# A nanobody against a helical face of an actinomycete isomerase

The surface covered by this nanobody, on an isomerase from Actinomycetes, was formed by two helical stretches. Alanines, glycines and leucines made up most of it, with a few charged side chains and a histidine among them. All structures and binding outcomes here were predicted from modeled complexes, and none was measured.

Target sequence: MPQITVQYPAALAVGFDRRGFALAAHAAASDLISSALEGFKTRFLVLDETVVGDGNPNSHMLHAIVDILPGRPEELKTRLGKLVLGLLEAHLTIPSAYSVQVTTEIRELHRYHQRVLP

Starting nanobody: QVQLVESGGGLVQPGGSLRLSCAASRSLSGLVGVGWYRQAPGKERESVASHYLGDFLEYADSVKGRFTISRDNAKNTVYLQMNSLKPEDTAVYYCTTIDLRNGERSWGQGTQVTVSS

Co-folded model of the target and the binder:
């Protein structure tokens, strides 16, 4: 059941449509990897301080980790990473002064267990 | 809400070709993915071809090399070029999209493709 974690700096928050990104990513990824829509969970972690490269204050980053169950082909995981990357880009409005490195990583869940409550 | 209108279906002989069109009621740039599904009588609806954001294309194994999905952003139209058609391709073909802003999926009404001698 996919778990998506997006780490982003506070400087990018105003231009980042987080809810729109999550809803689009859940729908598209559900199709791509044949995983039920209701299993997708996305959280956003705002970062107080980031340092990129040589420390230029206008250099920023945003990183998404997509954790899925094991067993999917490597090619499909590459396609998923590119899909999520494109969706992040589409939901970000970046000030012209900034240079932002947007990255994604696909990971496989180890010993994943779920219960729906109540 | 996105309205989708398919056209181009019909009766064709085995080995023939058809080009399906799907006109969208709004800009394709506001969509995450566009694609084609099909449903034959008594079978589940299955994905045929998809064009996702970032030039990511996906085809069902049964149609690879024979079908090509494309789009014309200026006309807000998605195409499915179907070559070397087989009787097994007989189905209702549906255009589908996912909204970039809210993840809503939209479906067209479908267009019948019949491959028969």
């Amino acid at each position: 059941m996919p778990q998506i974690t997006v780490q982003y700096p506070a400087a990018l928050a105003v231009g980042f449509d987080r809810r729109g990104f999550a809803l689009a990513a859940h729908a598209a990824a559900s199709d791509l990897i044949s995983s039920a829509l209701e299993g997708f969970k996305t959280r956003f972690l705002v970062l107080d301080e980031t340092v990129v490269g040589d420390g230029n204050p206008n250099s920023h980053m945003l990183h998404a980790i997509v954790d899925i169950l094991p067993g999917r082909p490597e090619e499909l995981k590459t396609r998923l990473g590119k899909l999520v990357l494109g969706l992040l880009e589409a939901h970000l409005t970046i000030p012209s002064a900034y240079s932002v490195q947007v990255t994604t990583e696909i990971r496989e869940l180890h010993r994943y267990h779920q219960r729906v409550l109540p | 809400q996105v309205q989708l209108v398919e056209s181009g279906g019909g009766l064709v002989q085995p080995g023939g070709s058809l080009r399906l069109s799907c006109a969208a009621s709004r800009s394709l740039s506001g969509l995450v993915g566009v694609g084609w599904y099909r449903q034959a009588p008594g079978k589940e609806r299955e994905s045929v071809a998809s064009h996702y954001l970032g030039d990511f294309l996906e085809y069902a194994d049964s149609v690879k090399g024979r079908f090509t999905i494309s789009r014309d952003n200026a006309k807000n139209t998605v195409y499915l070029q179907m070559n070397s058609l087989k009787p097994e391709d007989t189905a209702v073909y549906y255009c589908t999209t996912i909204d970039l802003r809210n993840g809503e999926r939209s479906w067209g009404q479908g267009t019948q493709v019949t491959v028969s001698s």

Numbering runs sequentially along each chain rather than following an antibody scheme. Each design was built on the running best, initially the starting nanobody, and compared with it.

## CDR2 and its neighbors

The first design carried E58T in CDR2, where the binder's Glu58 had formed a salt bridge with the target's Arg79. The variant's affinity was estimated to be close to that of the running best, which stayed in place. Thr58 only grazed the target's Leu32 and Arg79, suggesting that the bridge contributed little overall.

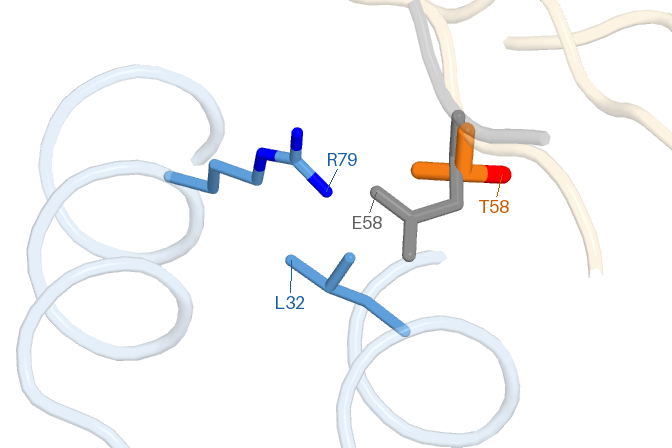
E58T beside the target's Leu32 and Arg79, with the old side chain gray, the new one orange and target residues blue. Each close-up shows one of several predicted models, with close polar atoms joined by dashes; the description keeps to bonds found in a majority of the models.

L57K in CDR2 was paired with D99W in CDR3. The old Leu57 had brushed the target's Arg79, and Asp99 its Ala24. The predicted verdict was much worse binding. No reliable pose emerged, and such light original contacts did not explain the loss.

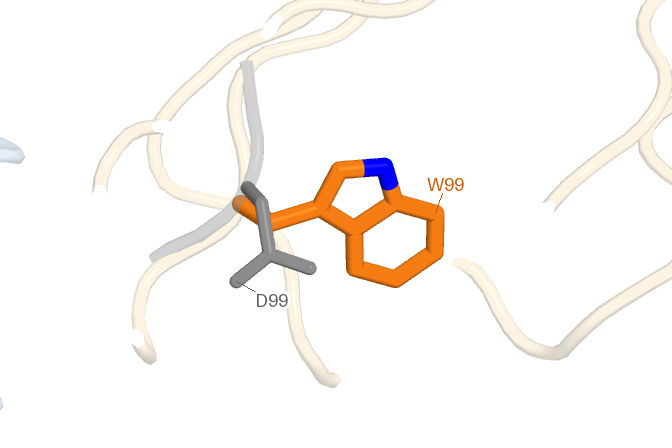
D99W, with no target residue near enough to draw.

F56Y added a hydroxyl to the binder's Phe56, which had rested against the target's Leu32 and Arg79. The prediction called for reduced binding. Tyr56 lay against the target's Lys82 instead, perhaps because a polar ring tip suited the spot beside Leu32 poorly.

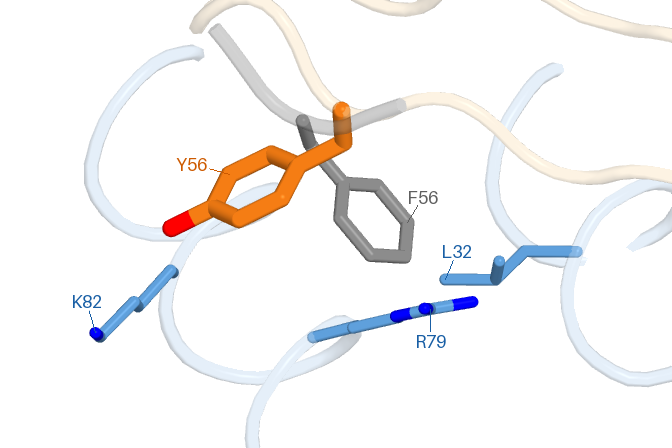
F56Y with the target's Leu32, Arg79 and Lys82.

V32A in CDR1 came with L53I in CDR2. Both old residues had contacted the target's Leu87, and Leu53 also its Gly86. Introduced together, the mutations were a predicted improvement and became the running best. Ala32 only skimmed the target's Ala24 and Leu87, while Ile53 packed against Leu87 and Ala90. The binder's Tyr52 gained packing on Ala28, and its Glu58 on Arg79. The reshaped nonpolar pair may have let CDR2 settle closer, though neither mutation was tested alone.

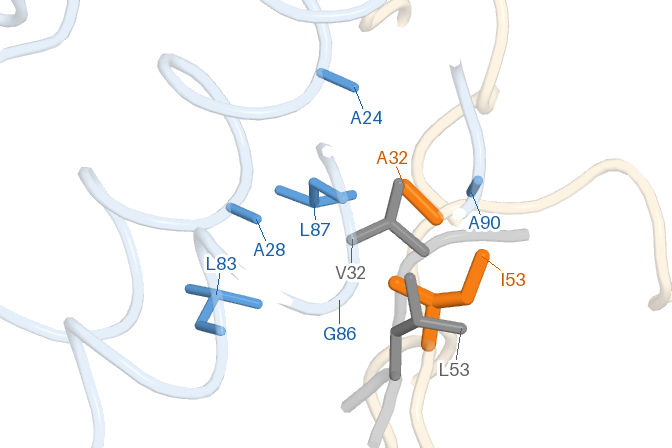
V32A and L53I near the target's Ala24, Gly86, Leu87 and Ala90.

## The central helical face and the His91 edge

Y52S was combined with G103P in CDR3. The binder's Tyr52 had lain against the target's Ala28 and Leu83, and Gly103 had lightly touched Leu23, Ala24 and Ala27. Affinity was estimated to be far below that of the running best. The model found no dependable pose; losing the ring or stiffening the loop could each have been responsible.

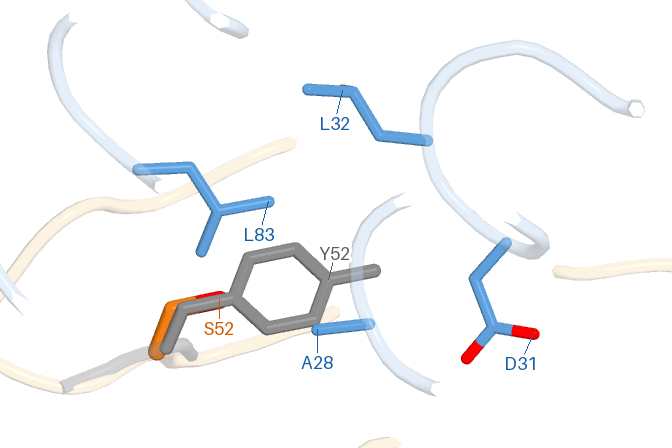
Y52S laid onto the earlier pose, with the target's Ala28, Asp31, Leu32 and Leu83.

Another design joined E58I and L100Y. The binder's Glu58 had contacted the target's Leu32 and paired with Arg79. Leu100, in CDR3, had packed against Ala90 and His91 and hydrogen-bonded to His91 through its backbone. Binding, as modeled, worsened sharply, and the pose was uncertain. Tyrosine may have fitted this edge badly, but the lost charge at position 58 confounded that reading.

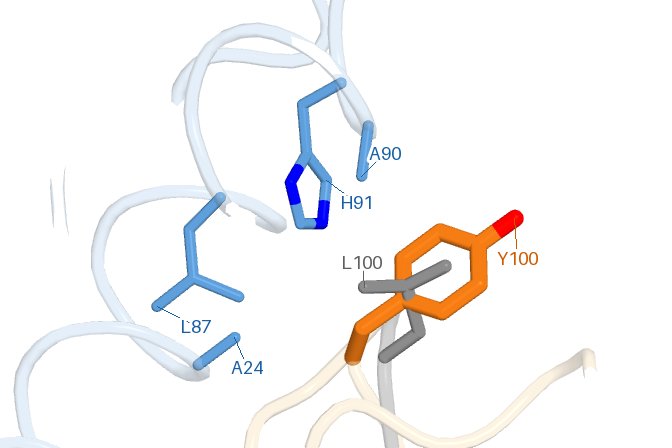
L100Y among the target's Ala24, Leu87, Ala90 and His91.

L100A shortened that same leucine, which had covered the target's Ala90 and His91. The predicted call was a large reduction in binding. Ala100 kept the backbone hydrogen bond but lost the packing, implying that the bond could not stand in for a nonpolar side chain.

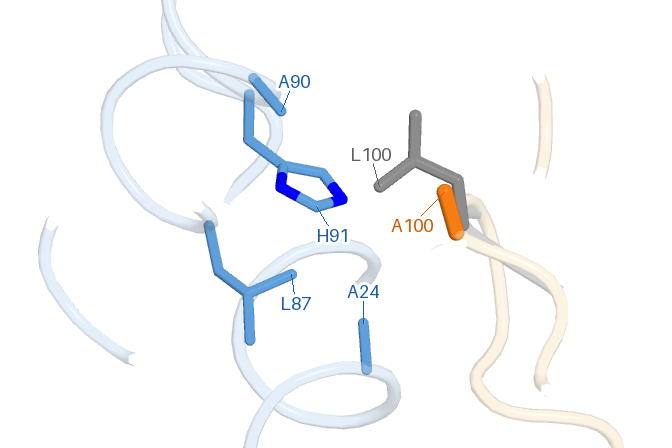
L100A with the target's Ala24, Leu87, Ala90 and His91.

Y52N replaced the binder's ring over the target's Ala28 and Leu83 with a small amide. On its own, it was a major predicted setback. No convincing pose formed, probably because asparagine could not cover the same hydrophobic surface.

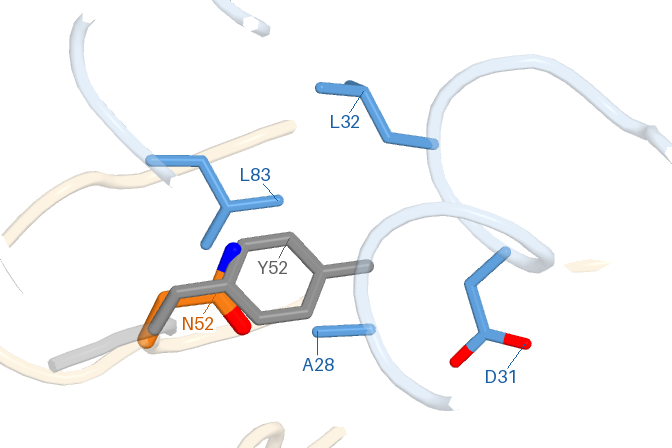
Y52N overlaid on the earlier pose, near the target's Ala28, Asp31, Leu32 and Leu83.

L100P and G103E altered both the binder's leucine at the target's Ala90 and His91 and its glycine facing Leu23, Ala24 and Ala27. Estimated affinity fell far below that of the running best, with no trustworthy pose. Proline lacks a backbone NH and glutamate brought charge to a nonpolar patch, so either could have hurt.

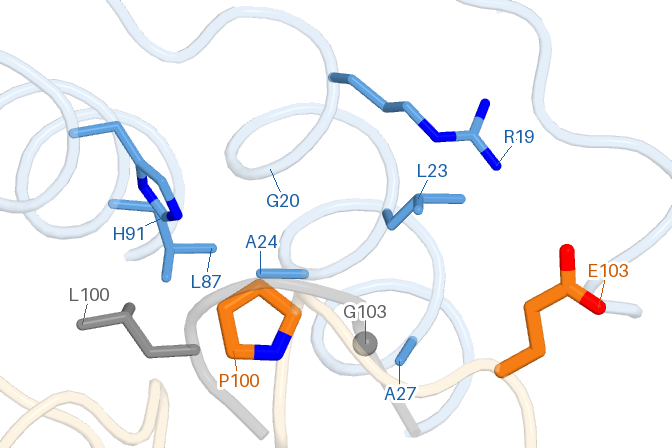
L100P and G103E placed on the earlier pose, near the target's Leu23, Ala24, Ala27 and His91.

I98L was then tried with L100P. In CDR3, Ile98 had packed against the target's Ala27 and Ala28, and Leu100 against Ala90 and His91. The computed verdict was greatly worsened binding. The pose was again unresolved, and a distorted loop was plausible, though neither mutation could be singled out.

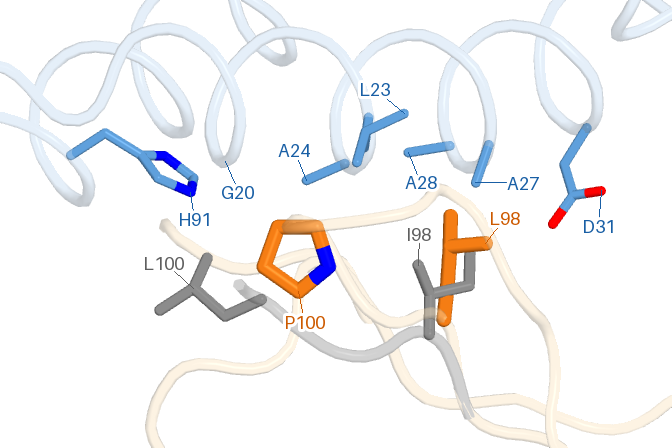
I98L and L100P superimposed on the earlier pose, with the target's Ala27, Ala28, Asp31 and His91.

## Around the target's Leu23 and Asp31

N102Y enlarged a CDR3 asparagine that had only brushed the target's Leu23. The prediction indicated strongly reduced binding. Yet Tyr102 packed against Leu23, the binder's Tyr52 traded Ala28 for packing and a hydrogen bond with Asp31, and the backbone of its Leu57 bonded to Arg79. These contacts did not account for the loss.

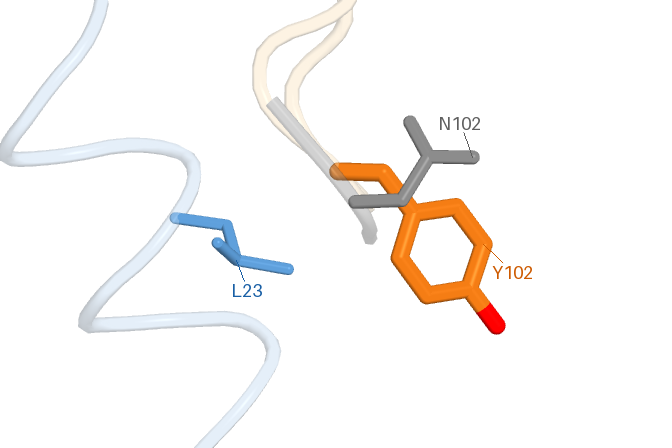
N102Y beside the target's Leu23.

G33M gave a side chain to a CDR1 position that had made no consistent target contact. In this binder it was a large predicted improvement, and it was carried forward. Met33 itself barely reached the target's Asp31. However, the binder's Tyr52 left Ala28 to pack against and hydrogen-bond with Asp31, and its Ile98 also gained packing there. Methionine may have filled space and braced the neighboring loops. A similar Tyr52 shift had accompanied N102Y, so that shift alone was an unlikely explanation.

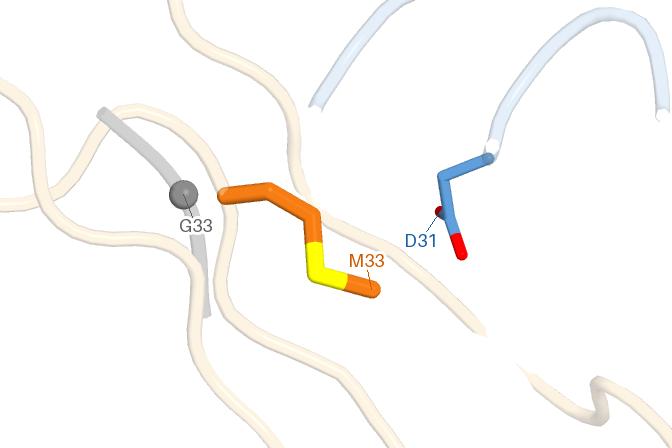
G33M near the target's Asp31.

R101Q and R105P removed positive charges from CDR3. Arg101, paired with the target's Asp17 in the starting design, by now only grazed Gly20, while Arg105 formed a salt bridge with Asp31. Affinity was estimated to be much lower than that of the running best. Gln101 skimmed Gly20 and His91, Pro105 made no lasting contact, and the binder's Tyr52 and Ile98 stopped packing against Asp31. Disruption around that aspartate was a likely cause, although the mutations were not separated.

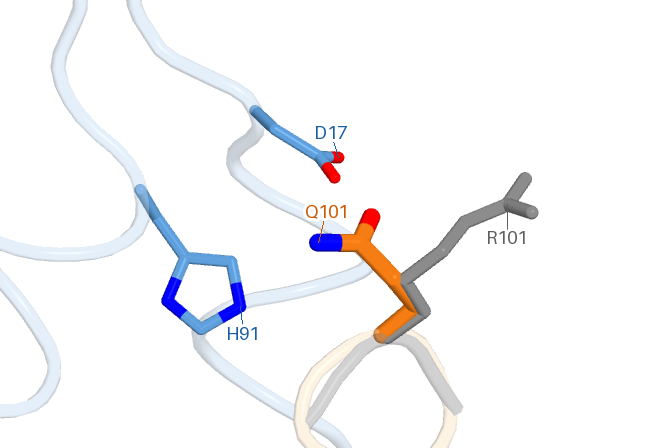
R101Q with the target's Asp17 and His91.

I98L returned, this time with G103A. The binder's Ile98 had packed against the target's Ala27, Ala28 and Asp31, and Gly103 had sat lightly over Leu23, Ala24 and Ala27. The modeled verdict was far poorer binding. Leu98 kept only the alanine contacts, Ala103 met Leu23, and the binder's Tyr52 and framework Tyr37 lost their hydrogen bonds to Asp31. Either small change in shape may have nudged the binder out of register.

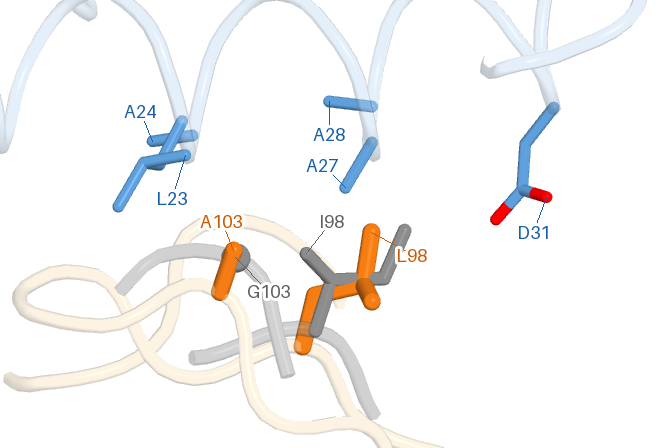
I98L and G103A against the target's Leu23, Ala24, Ala27, Ala28 and Asp31.

Y52G removed a binder side chain that had packed against the target's Asp31, Leu32 and Leu83 and hydrogen-bonded to Asp31 and the Leu32 backbone. The predicted call was a steep drop in binding. Gly52 held no stable contact, the binder's Phe56 lost Lys82, and its Ile98 lost Asp31. As with the other small replacements, the tyrosine appeared to be an anchor for the interface.

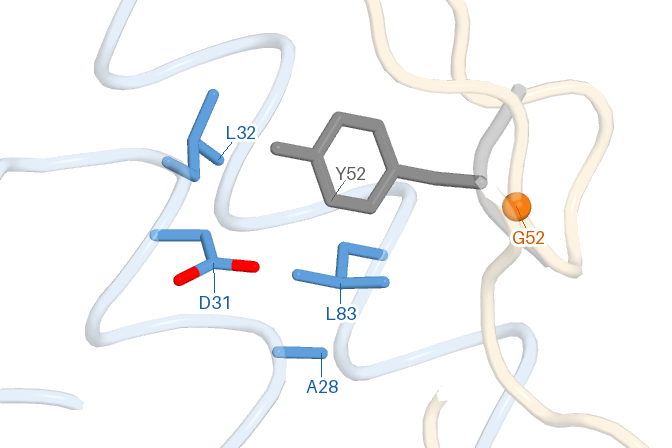
Y52G with the target's Ala28, Asp31, Leu32 and Leu83.

## Nonpolar patches and the Arg79 rim

I53F was paired with L100T. The binder's Ile53 had rested on the target's Gly86 and Leu87, and Leu100 on Ala90 and His91. Together the mutations were a predicted setback. Phe53 extended its packing to Ala90, while Thr100 retained only the backbone bond to His91. The missing leucine packing may have outweighed anything the ring offered.

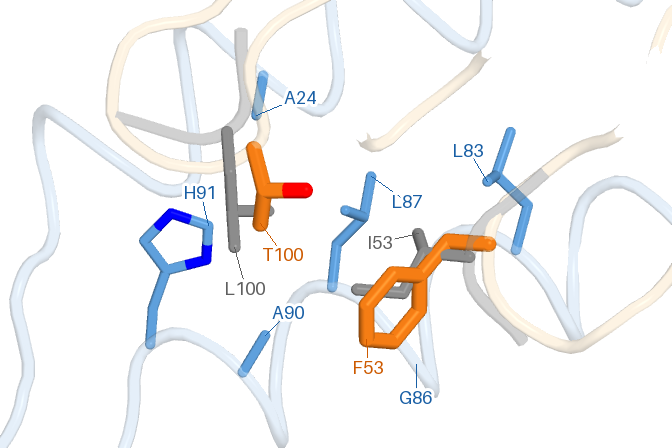
I53F and L100T near the target's Gly86, Leu87, Ala90 and His91.

G103F put a ring where the binder's glycine had just touched the target's Leu23, Ala24 and Ala27. Estimated affinity was far lower than that of the running best, and no credible pose remained. CDR3 probably ran too close to the helix here to accommodate a side chain, consistent with the proline, glutamate and alanine designs.

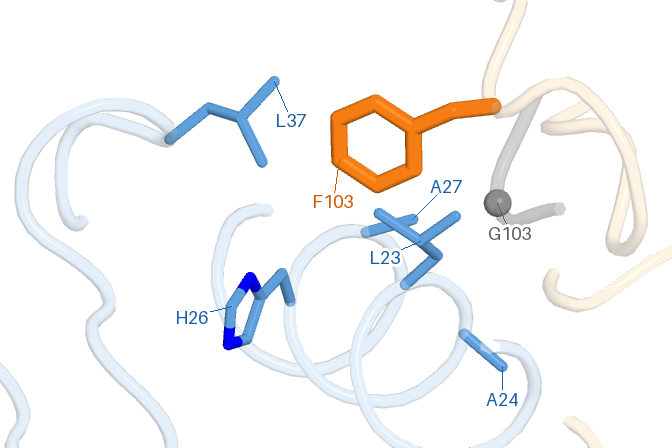
G103F among the target's Leu23, Ala24, His26, Ala27 and Leu37.

E58T was tried again, now alongside the retained V32A, G33M and L53I. The binder's Glu58 had packed against the target's Leu32 and Arg79 and kept its salt bridge to Arg79. The predicted verdict was improved binding, and this became the running best. Thr58 packed against Arg79 without any charge pairing. The earlier mutations may have positioned CDR2 so that a shorter side chain now fitted better.

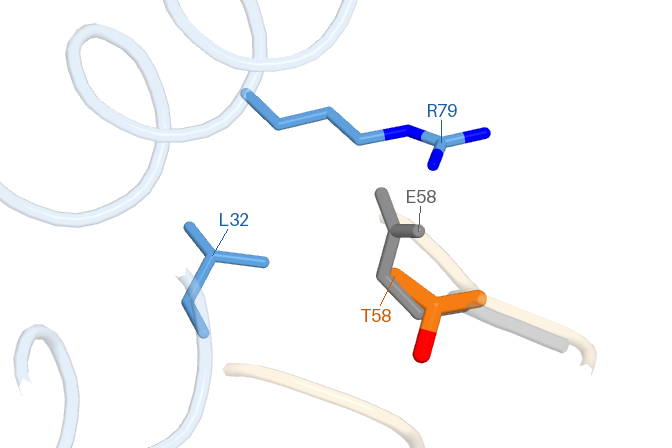
E58T with the target's Leu32 and Arg79.

F56E was combined with L100G. The binder's Phe56 had spanned the target's Leu32, Arg79, Lys82 and Leu83, while Leu100 had covered Ala90 and His91. The prediction was for reduced binding. Glu56 packed against and formed salt bridges with Arg79 and Lys82 but lost both leucines, and Gly100 kept only its backbone bond. The binder's Tyr52 gained a hydrogen bond to the Leu32 backbone, and its Leu57 backbone one to Arg79. These polar gains may have partly offset the lost nonpolar packing, since the drop was milder than with L100A in an earlier background.

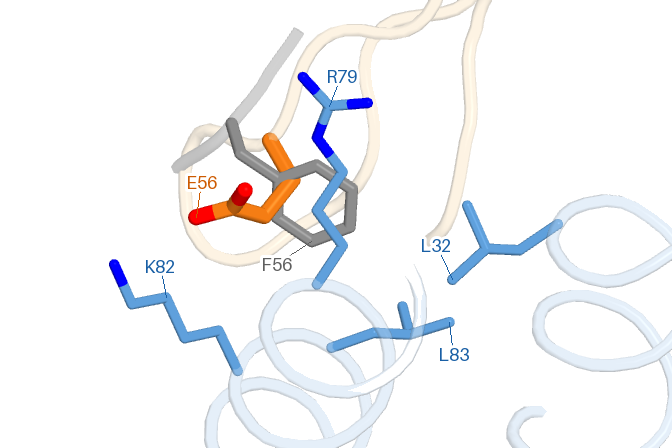
F56E with the target's Leu32, Arg79, Lys82 and Leu83.

## The interface as a whole

The best design overall carried V32A, G33M, L53I and E58T. It was predicted to bind far better than the starting nanobody, with a confidently modeled interface.

Final nanobody: QVQLVESGGGLVQPGGSLRLSCAASRSLSGLAMVGWYRQAPGKERESVASHYIGDFLTYADSVKGRFTISRDNAKNTVYLQMNSLKPEDTAVYYCTTIDLRNGERSWGQGTQVTVSS

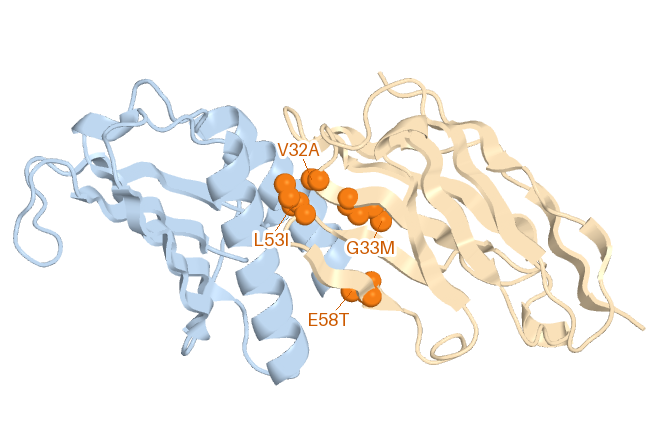
The final complex, with the target pale blue, the binder pale orange and side chains that differ from the start as orange spheres.

The predictions favored nonpolar coverage of both helices around a polar center at the target's Asp31. That aspartate was held by hydrogen bonds from the binder's Tyr37 and Tyr52, a salt bridge from Arg105 and packing from Ile98, which also covered Ala27 and Ala28. Position 52 needed tyrosine's ring and probably its hydroxyl, and methionine at 33 was preferred to glycine despite hardly touching the target.

Elsewhere, the favored binder had phenylalanine at 56 over the target's Leu32 and Leu83, isoleucine at 53 over Gly86 and Leu87 (accompanied by a small alanine at 32), and leucine at 100 against Ala90 and His91. Threonine at 58 suited the Arg79 rim once the other mutations were present.

The predictions argued against shrinking Tyr52, replacing Leu100, adding polarity at 56, placing a bulky ring at 102, giving position 103 a side chain or introducing prolines into CDR3, although several of these changes were tested only in pairs. Extra contacts or salt bridges did not by themselves signal better predicted binding.